The target is a LysR family transcriptional regulator from Bacillus, possibly a single domain of it.

Target sequence: MTKLITFQYKVFLTVVECGSFTKAGEKLGLTQSGVSHNIAKLESELGVVLLRRNRNGLSLTDAGDAAYSANHSSCVIA

Starting nanobody, numbered sequentially along the chain rather than by an antibody scheme: QVQLQESGGGLVQPGGSLRLSCAASGTGAGLNAAGWYRQAPGKERELVASIFRLDVELYAESVEGRFTISRDNVKNTLYLQMNSLKPEDTAMYYCRDYNSESWGQGTQVTVSS

Here is the predicted structure of the unmutated complex.
């Protein structure tokens, strides 16, 4: 199986790098809801939750950390 | 509750191969999202490889091309084929089931001349 959902995965990486759905959306040309939709679709395809929201912001699950650690770069805030 | 049992570790010379297994019990869903981690003495635990639904595979850069993760959903077993082993691969290897957040007890891999 070599098929990887590259856009949804790119959206995920961008969210983690920016720490914010809104900032990721600005970078990608998507609304916050468009970012959220792409993340949800990726999680459904992979069969696992990658991100959790809590009172203090976003955090990675272990699966999310695995997906991020394999291929990531630092977020640059403009 | 998911229980995970690793096996297949041992002592091997550099350039050798080992195949690790992780048998899951207490689950009906299998290992849809799972991974292998390792921890060498004095180091932090690190990710080695992960496999997700649709057989999406991710590897740490240090093992890519040498290790292959796979699973058998009928047997509820996760595998790690380790080829071209190096002394720096020496560690305790752990299986992780991401959905149940369970860990195995680990199996020791020692690569030494």
């Amino acid at each position: 199986m070599t098929k990887l959902i590259t856009f949804q995965y790119k959206v995920f990486l961008t969210v983690v790098e920016c720490g914010s759905f809104t900032k990721a959306g600005e970078k990608l040309g998507l609304t916050q809801s468009g970012v959220s939709h792409n993340i949800a679709k990726l999680e459904s395809e992979l069969g696992v939750v990658l991100l959790r929201r809590n009172r203090n912001g976003l955090s990675l699950t272990d699966a999310g950390d695995a997906a991020y650690s394999a291929n990531h770069s630092s977020c640059v805030i403009a | 509750q998911v229980q995970l049992q690793e096996s297949g570790g041992g002592l091997v010379q550099p350039g050798g191969s080992l195949r690790l297994s992780c048998a899951a019990s207490g689950t009906g869903a299998g290992l849809n999202a799972a991974g292998w981690y390792r921890q060498a003495p004095g180091k932090e635990r690190e990710l080695v490889a992960s496999i997700f639904r649709l057989d999406v595979e991710l590897y740490a850069e240090s093992v890519e091309g040498r290790f292959t993760i796979s699973r058998d959903n009928v047997k509820n077993t996760l595998y790690l084929q380790m080829n071209s082993l190096k002394p720096e691969d020496t560690a305790m290897y752990y299986c992780r089931d991401y959905n149940s957040e369970s860990w195995g007890q680990g199996t020791q891999v020692t690569v030494s001349s």

All structures and changes in binding described here are computed predictions, and none has been measured in the laboratory.

The first variant combines Ser50Thr and Val56Tyr in the binder's CDR2 and is predicted to bind better than the starting design. Ser50 only grazes the target's Ala66, whereas threonine, with its extra methyl group, packs against it. Tyr56 keeps the contact that valine makes with the target's Leu46 while offering a broader surface. Either substitution could account for the gain, and both pass into the new parent.

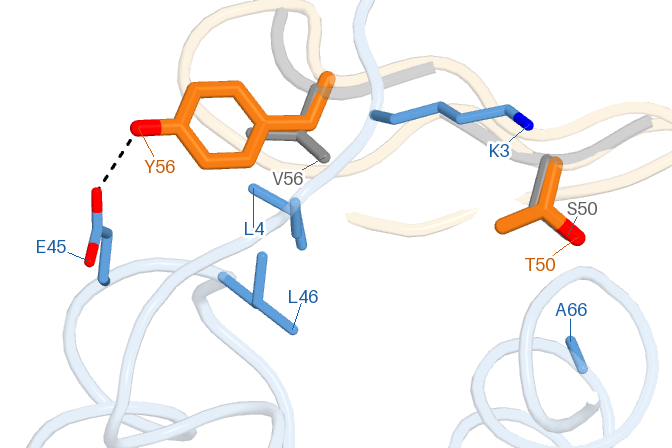
Val56Tyr and Ser50Thr near the target's Glu45, Leu46 and Ala66, with old side chains in gray, new ones in orange and target residues in blue. Throughout, dashed lines are the polar contacts of just the one model drawn; the text follows the consensus of the predictions, so the two can differ.

With Thr50Ile in CDR2 and Tyr98Val in CDR3, the nanobody is predicted to bind far worse. In the parent, Thr50 rests on the target's Ala66, and Tyr98 lies against its Asp62 and Ala63. The variant cannot be placed reliably on the target, so its new contacts are unknown and the loss cannot yet be assigned to either position.

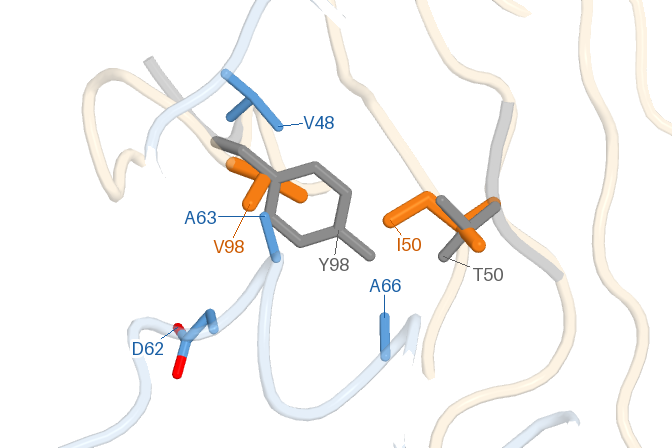
Tyr98Val and Thr50Ile laid onto the parent's pose, beside the target's Asp62, Ala63 and Ala66.

Leu58Asn together with Tyr98Pro is also predicted to bind much worse, and yields no dependable complex. The parent's Leu58, in CDR2, covers the target's helical Ala67 and Ala70, a nonpolar surface that probably suits an amide poorly. Proline removes the ring at binder position 98 and may also distort CDR3.

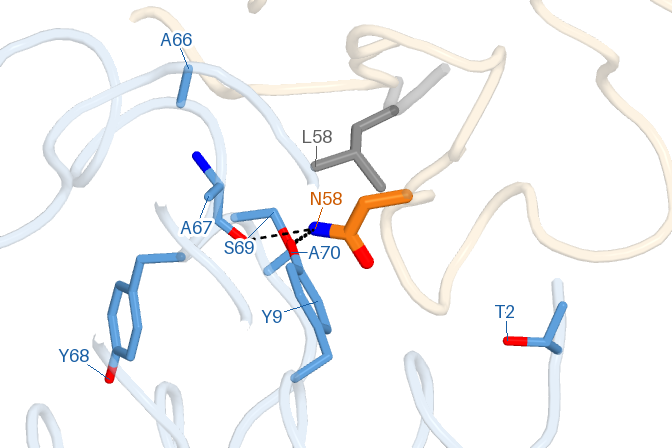
Leu58Asn beside the target's Ala66, Ala67 and Ala70.

The next variant, Tyr59Gln with Tyr98Asp, is predicted to bind far worse than the parent, and its position on the target is uncertain. Tyr59 in CDR2 has only a glancing contact with the target's Ala70 to lose. Aspartate at 98 seems the greater liability, since it would put a negative charge where the ring meets the target's acidic Asp62.

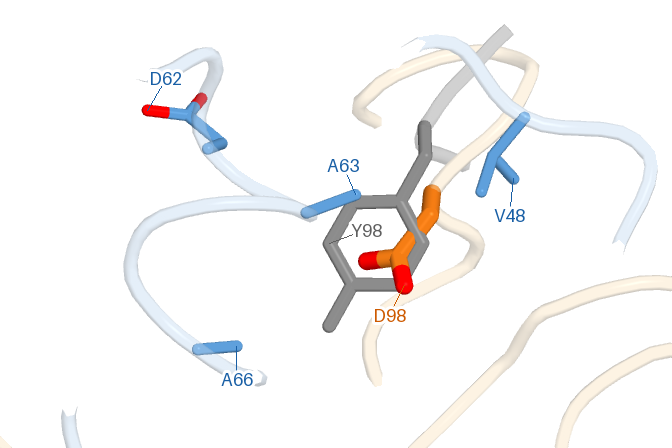
Tyr98Asp near the target's Asp62 and Ala63.

Two CDR2 substitutions, Phe52Pro and Glu57Leu, give a design predicted to bind much worse, again without a settled pose. The binder's Phe52 packs against the target's Leu46 and Val48, while Glu57 makes no consistent contact. Proline is the more plausible cause, as it shrinks a hydrophobic contact and constrains the backbone, although it is not tested alone.

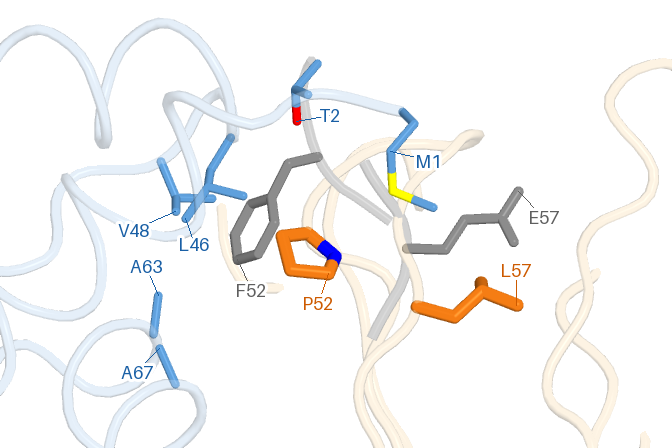
Phe52Pro and Glu57Leu, with the target's Leu46, Val48, Ala63 and Ala67.

When the CDR3 neighbors are exchanged through Tyr98Asn and Asn99Trp, the nanobody is predicted to bind far worse. Besides the Tyr98 packing, this pair puts at risk a hydrogen bond from Asn99 to the backbone of the target's Gly47. Bulky tryptophan is unlikely to reproduce that bond, but no reliable pose is available to confirm this.

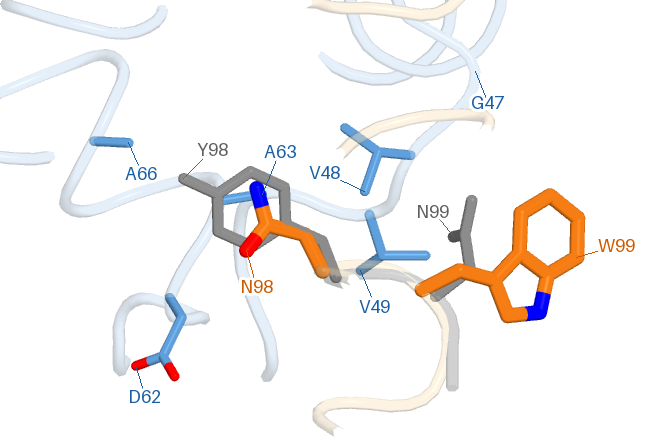
Tyr98Asn and Asn99Trp laid onto the parent's pose, near the target's Gly47, Asp62 and Ala63.

A variant carrying Phe52Met and Tyr59Arg is predicted to bind worse. Methionine retains the packing on the target's Leu46 and Val48 and even reaches Ala63, but Arg59 gives up the light touch on Ala70. The binder's Arg53 also loses a hydrogen bond to the backbone of the target's Glu45. A flexible chain may brace CDR2 less well than a ring, though the arginine could equally be responsible.

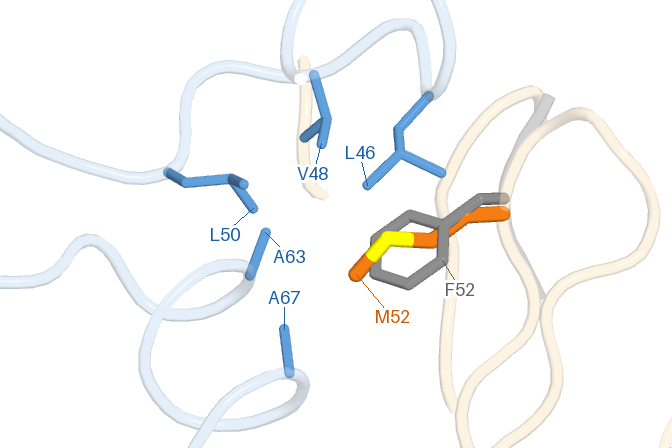
Phe52Met among the target's Leu46, Val48 and Ala63.

Tyr98Val on its own is predicted to bind far worse, with no trustworthy placement on the target. This substitution is therefore enough to account for the failure of its earlier pairing with Thr50Ile. Valine is hydrophobic, but probably too short to cover the target's Asp62 and Ala63 as the ring does.

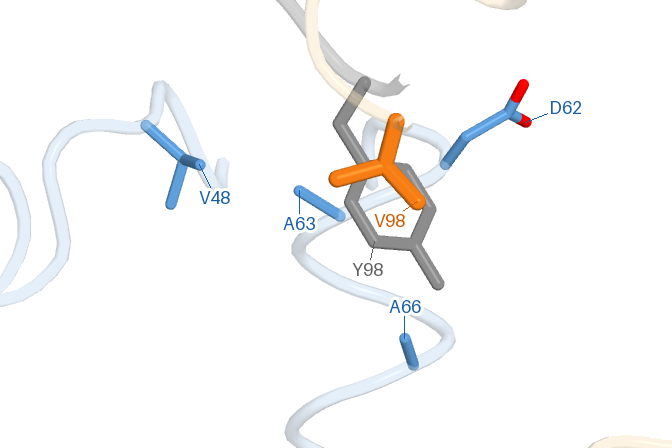
Tyr98Val beside the target's Asp62 and Ala63.

The single substitution Phe52Tyr is predicted to bind about as well as the parent. The ring still lies on the target's Leu46 and Val48, and the added hydroxyl forms hydrogen bonds to the backbone at Ala63 and Ala67. These bonds may only repay the cost of taking a polar group out of water. The parent keeps phenylalanine.

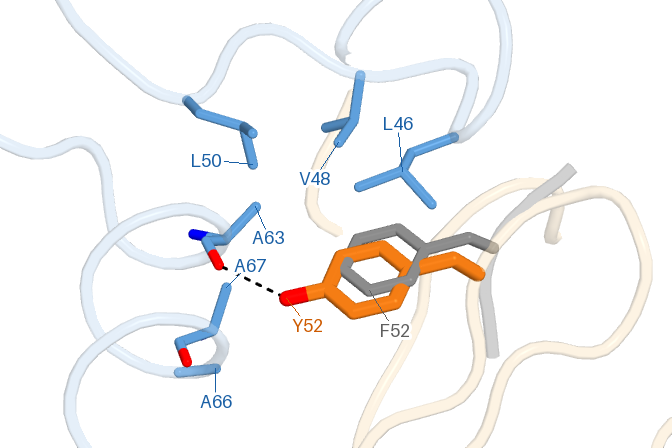
Phe52Tyr with the target's Leu46, Val48, Ala63 and Ala67.

With Tyr98Arg, the design is predicted to bind much worse. Arginine might in principle pair with the target's Asp62, but no convincing complex emerges. Together with the valine result, this suggests that neither complementary charge nor hydrophobicity alone replaces the flat ring lying across Asp62 and Ala63.

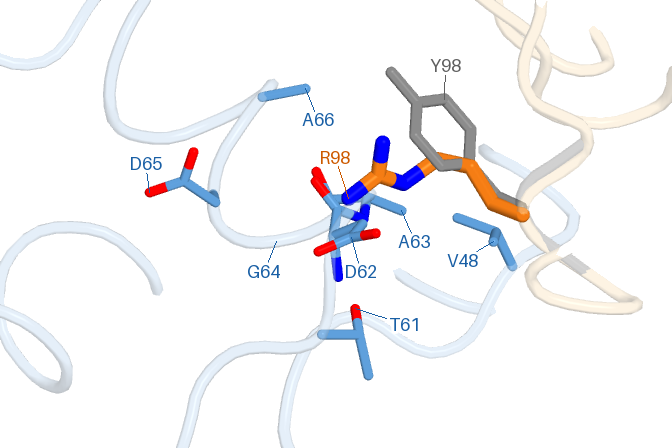
Tyr98Arg laid onto the parent's pose, near the target's Asp62 and Ala63.

Thr50Ile, now made alone, is predicted to bind worse than the parent. Although isoleucine is larger and more hydrophobic, it only brushes the target's Ala66, against which threonine packs. Serine also makes little contact here, so the site appears to need a close fit that threonine's intermediate size provides.

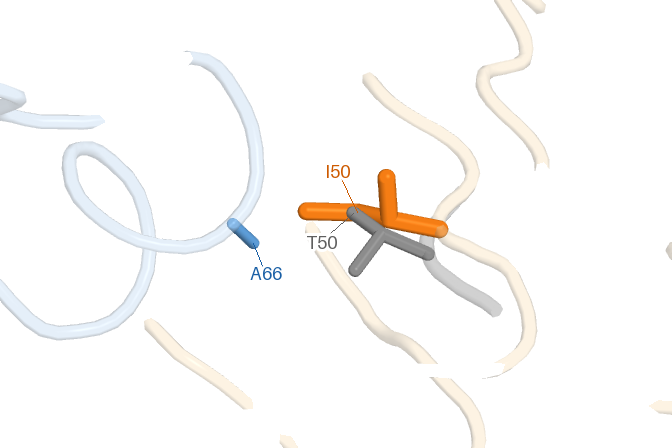
Thr50Ile next to the target's Ala66.

Combining Phe52Ile in CDR2 with Glu101Arg in CDR3 gives a variant predicted to bind far worse, whose pose is unresolved. Isoleucine removes the ring from the target's Leu46 and Val48. The binder's Glu101 forms a salt bridge with the target's Arg52, and reversing its charge would turn attraction into repulsion. Either change could be costly.

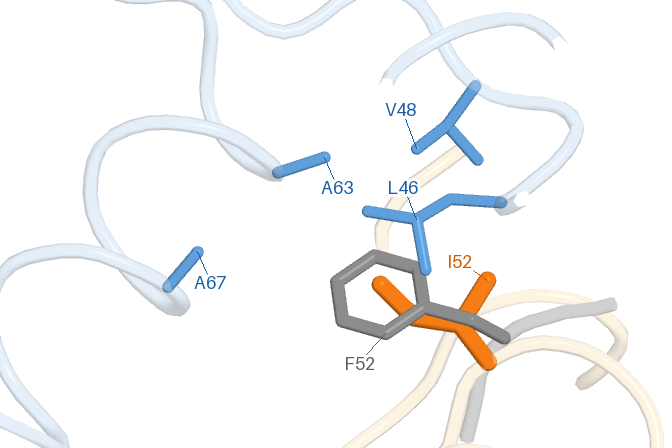
Phe52Ile near the target's Leu46 and Val48.

The conservative substitution Leu58Ile is predicted to bind better. Leucine packs on the target's Ala67 and Ala70, whereas isoleucine keeps Ala70 and exchanges Ala67 for Cys75 in the loop beyond the helix. Because the two side chains are isomers, the gain presumably comes from shape, with the shifted branch fitting this nonpolar patch more closely. This variant becomes the parent.

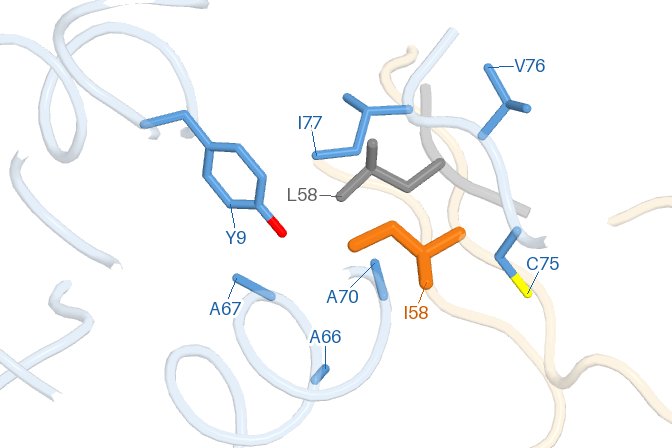
Leu58Ile with the target's Ala67, Ala70 and Cys75.

On this background, Phe52Tyr paired with Leu54Gly in CDR2 is predicted to bind better. Tyr52 again adds backbone hydrogen bonds at the target's Ala63 and Ala67 while packing on Leu46 and Val48. Gly54 gives up leucine's marginal contact with the target's Glu45, and the binder's Arg53 loses its bond to that residue's backbone. Since Phe52Tyr made no difference in the earlier parent, the contacts do not fully explain the gain. Glycine may relax the loop, or the tyrosine may work better in its new surroundings. Both substitutions are retained.

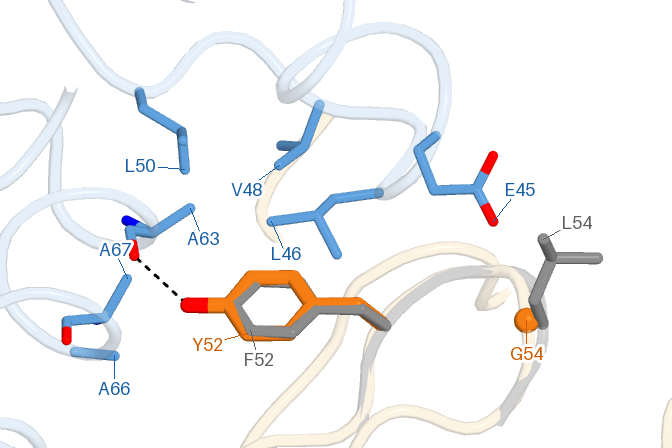
Phe52Tyr and Leu54Gly, with the target's Glu45, Leu46, Val48, Ala63 and Ala67.

Arg53Lys in CDR2 with Arg96Gly in CDR3 is predicted to bind worse. Lys53 preserves the arginine's contacts, namely a hydrogen bond to the backbone of the target's Ser44, a main-chain bond with Leu46, and packing on Leu46 and Gly47. Gly96, however, loses the salt bridge to the target's Asp62, and the binder's Ile58 no longer packs on Cys75. The missing salt bridge is the likeliest cause, though it is not isolated.

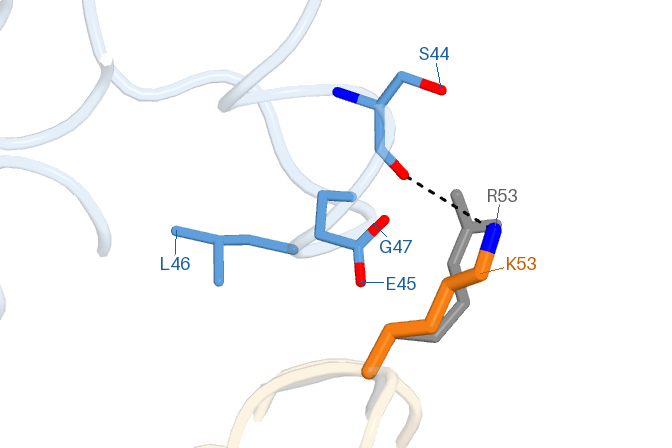
Arg53Lys alongside the target's Ser44, Glu45, Leu46 and Gly47.

Introducing Asp55Trp into CDR2 gives a nanobody that is predicted to bind worse than the parent. Asp55 has no persistent contact, and tryptophan gains only a faint one with the target's Thr2, while the binder's Ile58 loses its packing on Cys75. The large ring seems to disturb an existing fit without finding a surface of its own.

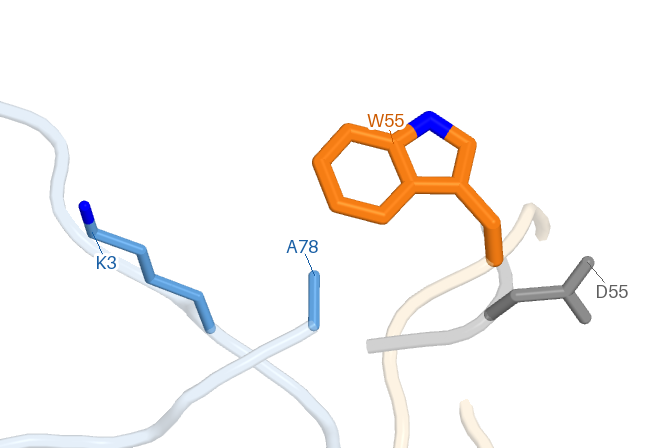
Asp55Trp with the target's Lys3 and Ala78.

The best design overall carries Ser50Thr, Phe52Tyr, Leu54Gly, Val56Tyr and Leu58Ile, all in CDR2. It is predicted to bind far better than the starting nanobody, and its interface is modelled with confidence.

Final sequence: QVQLQESGGGLVQPGGSLRLSCAASGTGAGLNAAGWYRQAPGKERELVATIYRGDYEIYAESVEGRFTISRDNVKNTLYLQMNSLKPEDTAMYYCRDYNSESWGQGTQVTVSS

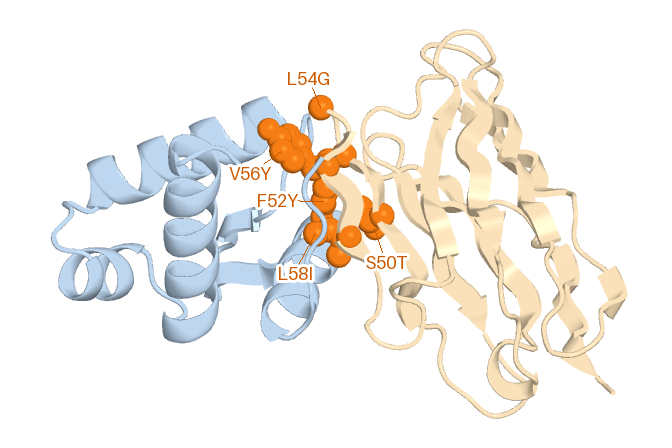
The final complex, with the target in pale blue, the binder in pale orange and the side chains that differ from the start as orange spheres.

For this target, the predictions favor aromatic rings and closely fitted aliphatic side chains, supported by a few polar bonds. The binder's Tyr98, lying over the target's Asp62 and Ala63, is the clearest requirement. Binder position 52 favors phenylalanine or tyrosine against the target's Leu46 and Val48, and Tyr56 in the final model packs on the target's Ile5, Glu45 and Leu46 and hydrogen bonds to Glu45. Threonine at 50 suits the target's Ala66, and isoleucine at 58 suits its Ala70 and Cys75. The binder's Ala33 and framework Leu47 add packing on Val48 and Ala66 respectively, though neither is varied.

Among the binder's polar residues, the models support keeping Arg96 opposite the target's Asp62, and Arg53 and Asn99 along the target backbone from Ser44 to Gly47, although none is tested singly. They argue against replacing Tyr98 with a nonaromatic residue, adding bulk at binder positions 50 or 55, and, less conclusively, removing the ring at 52 or reversing the charge at 101.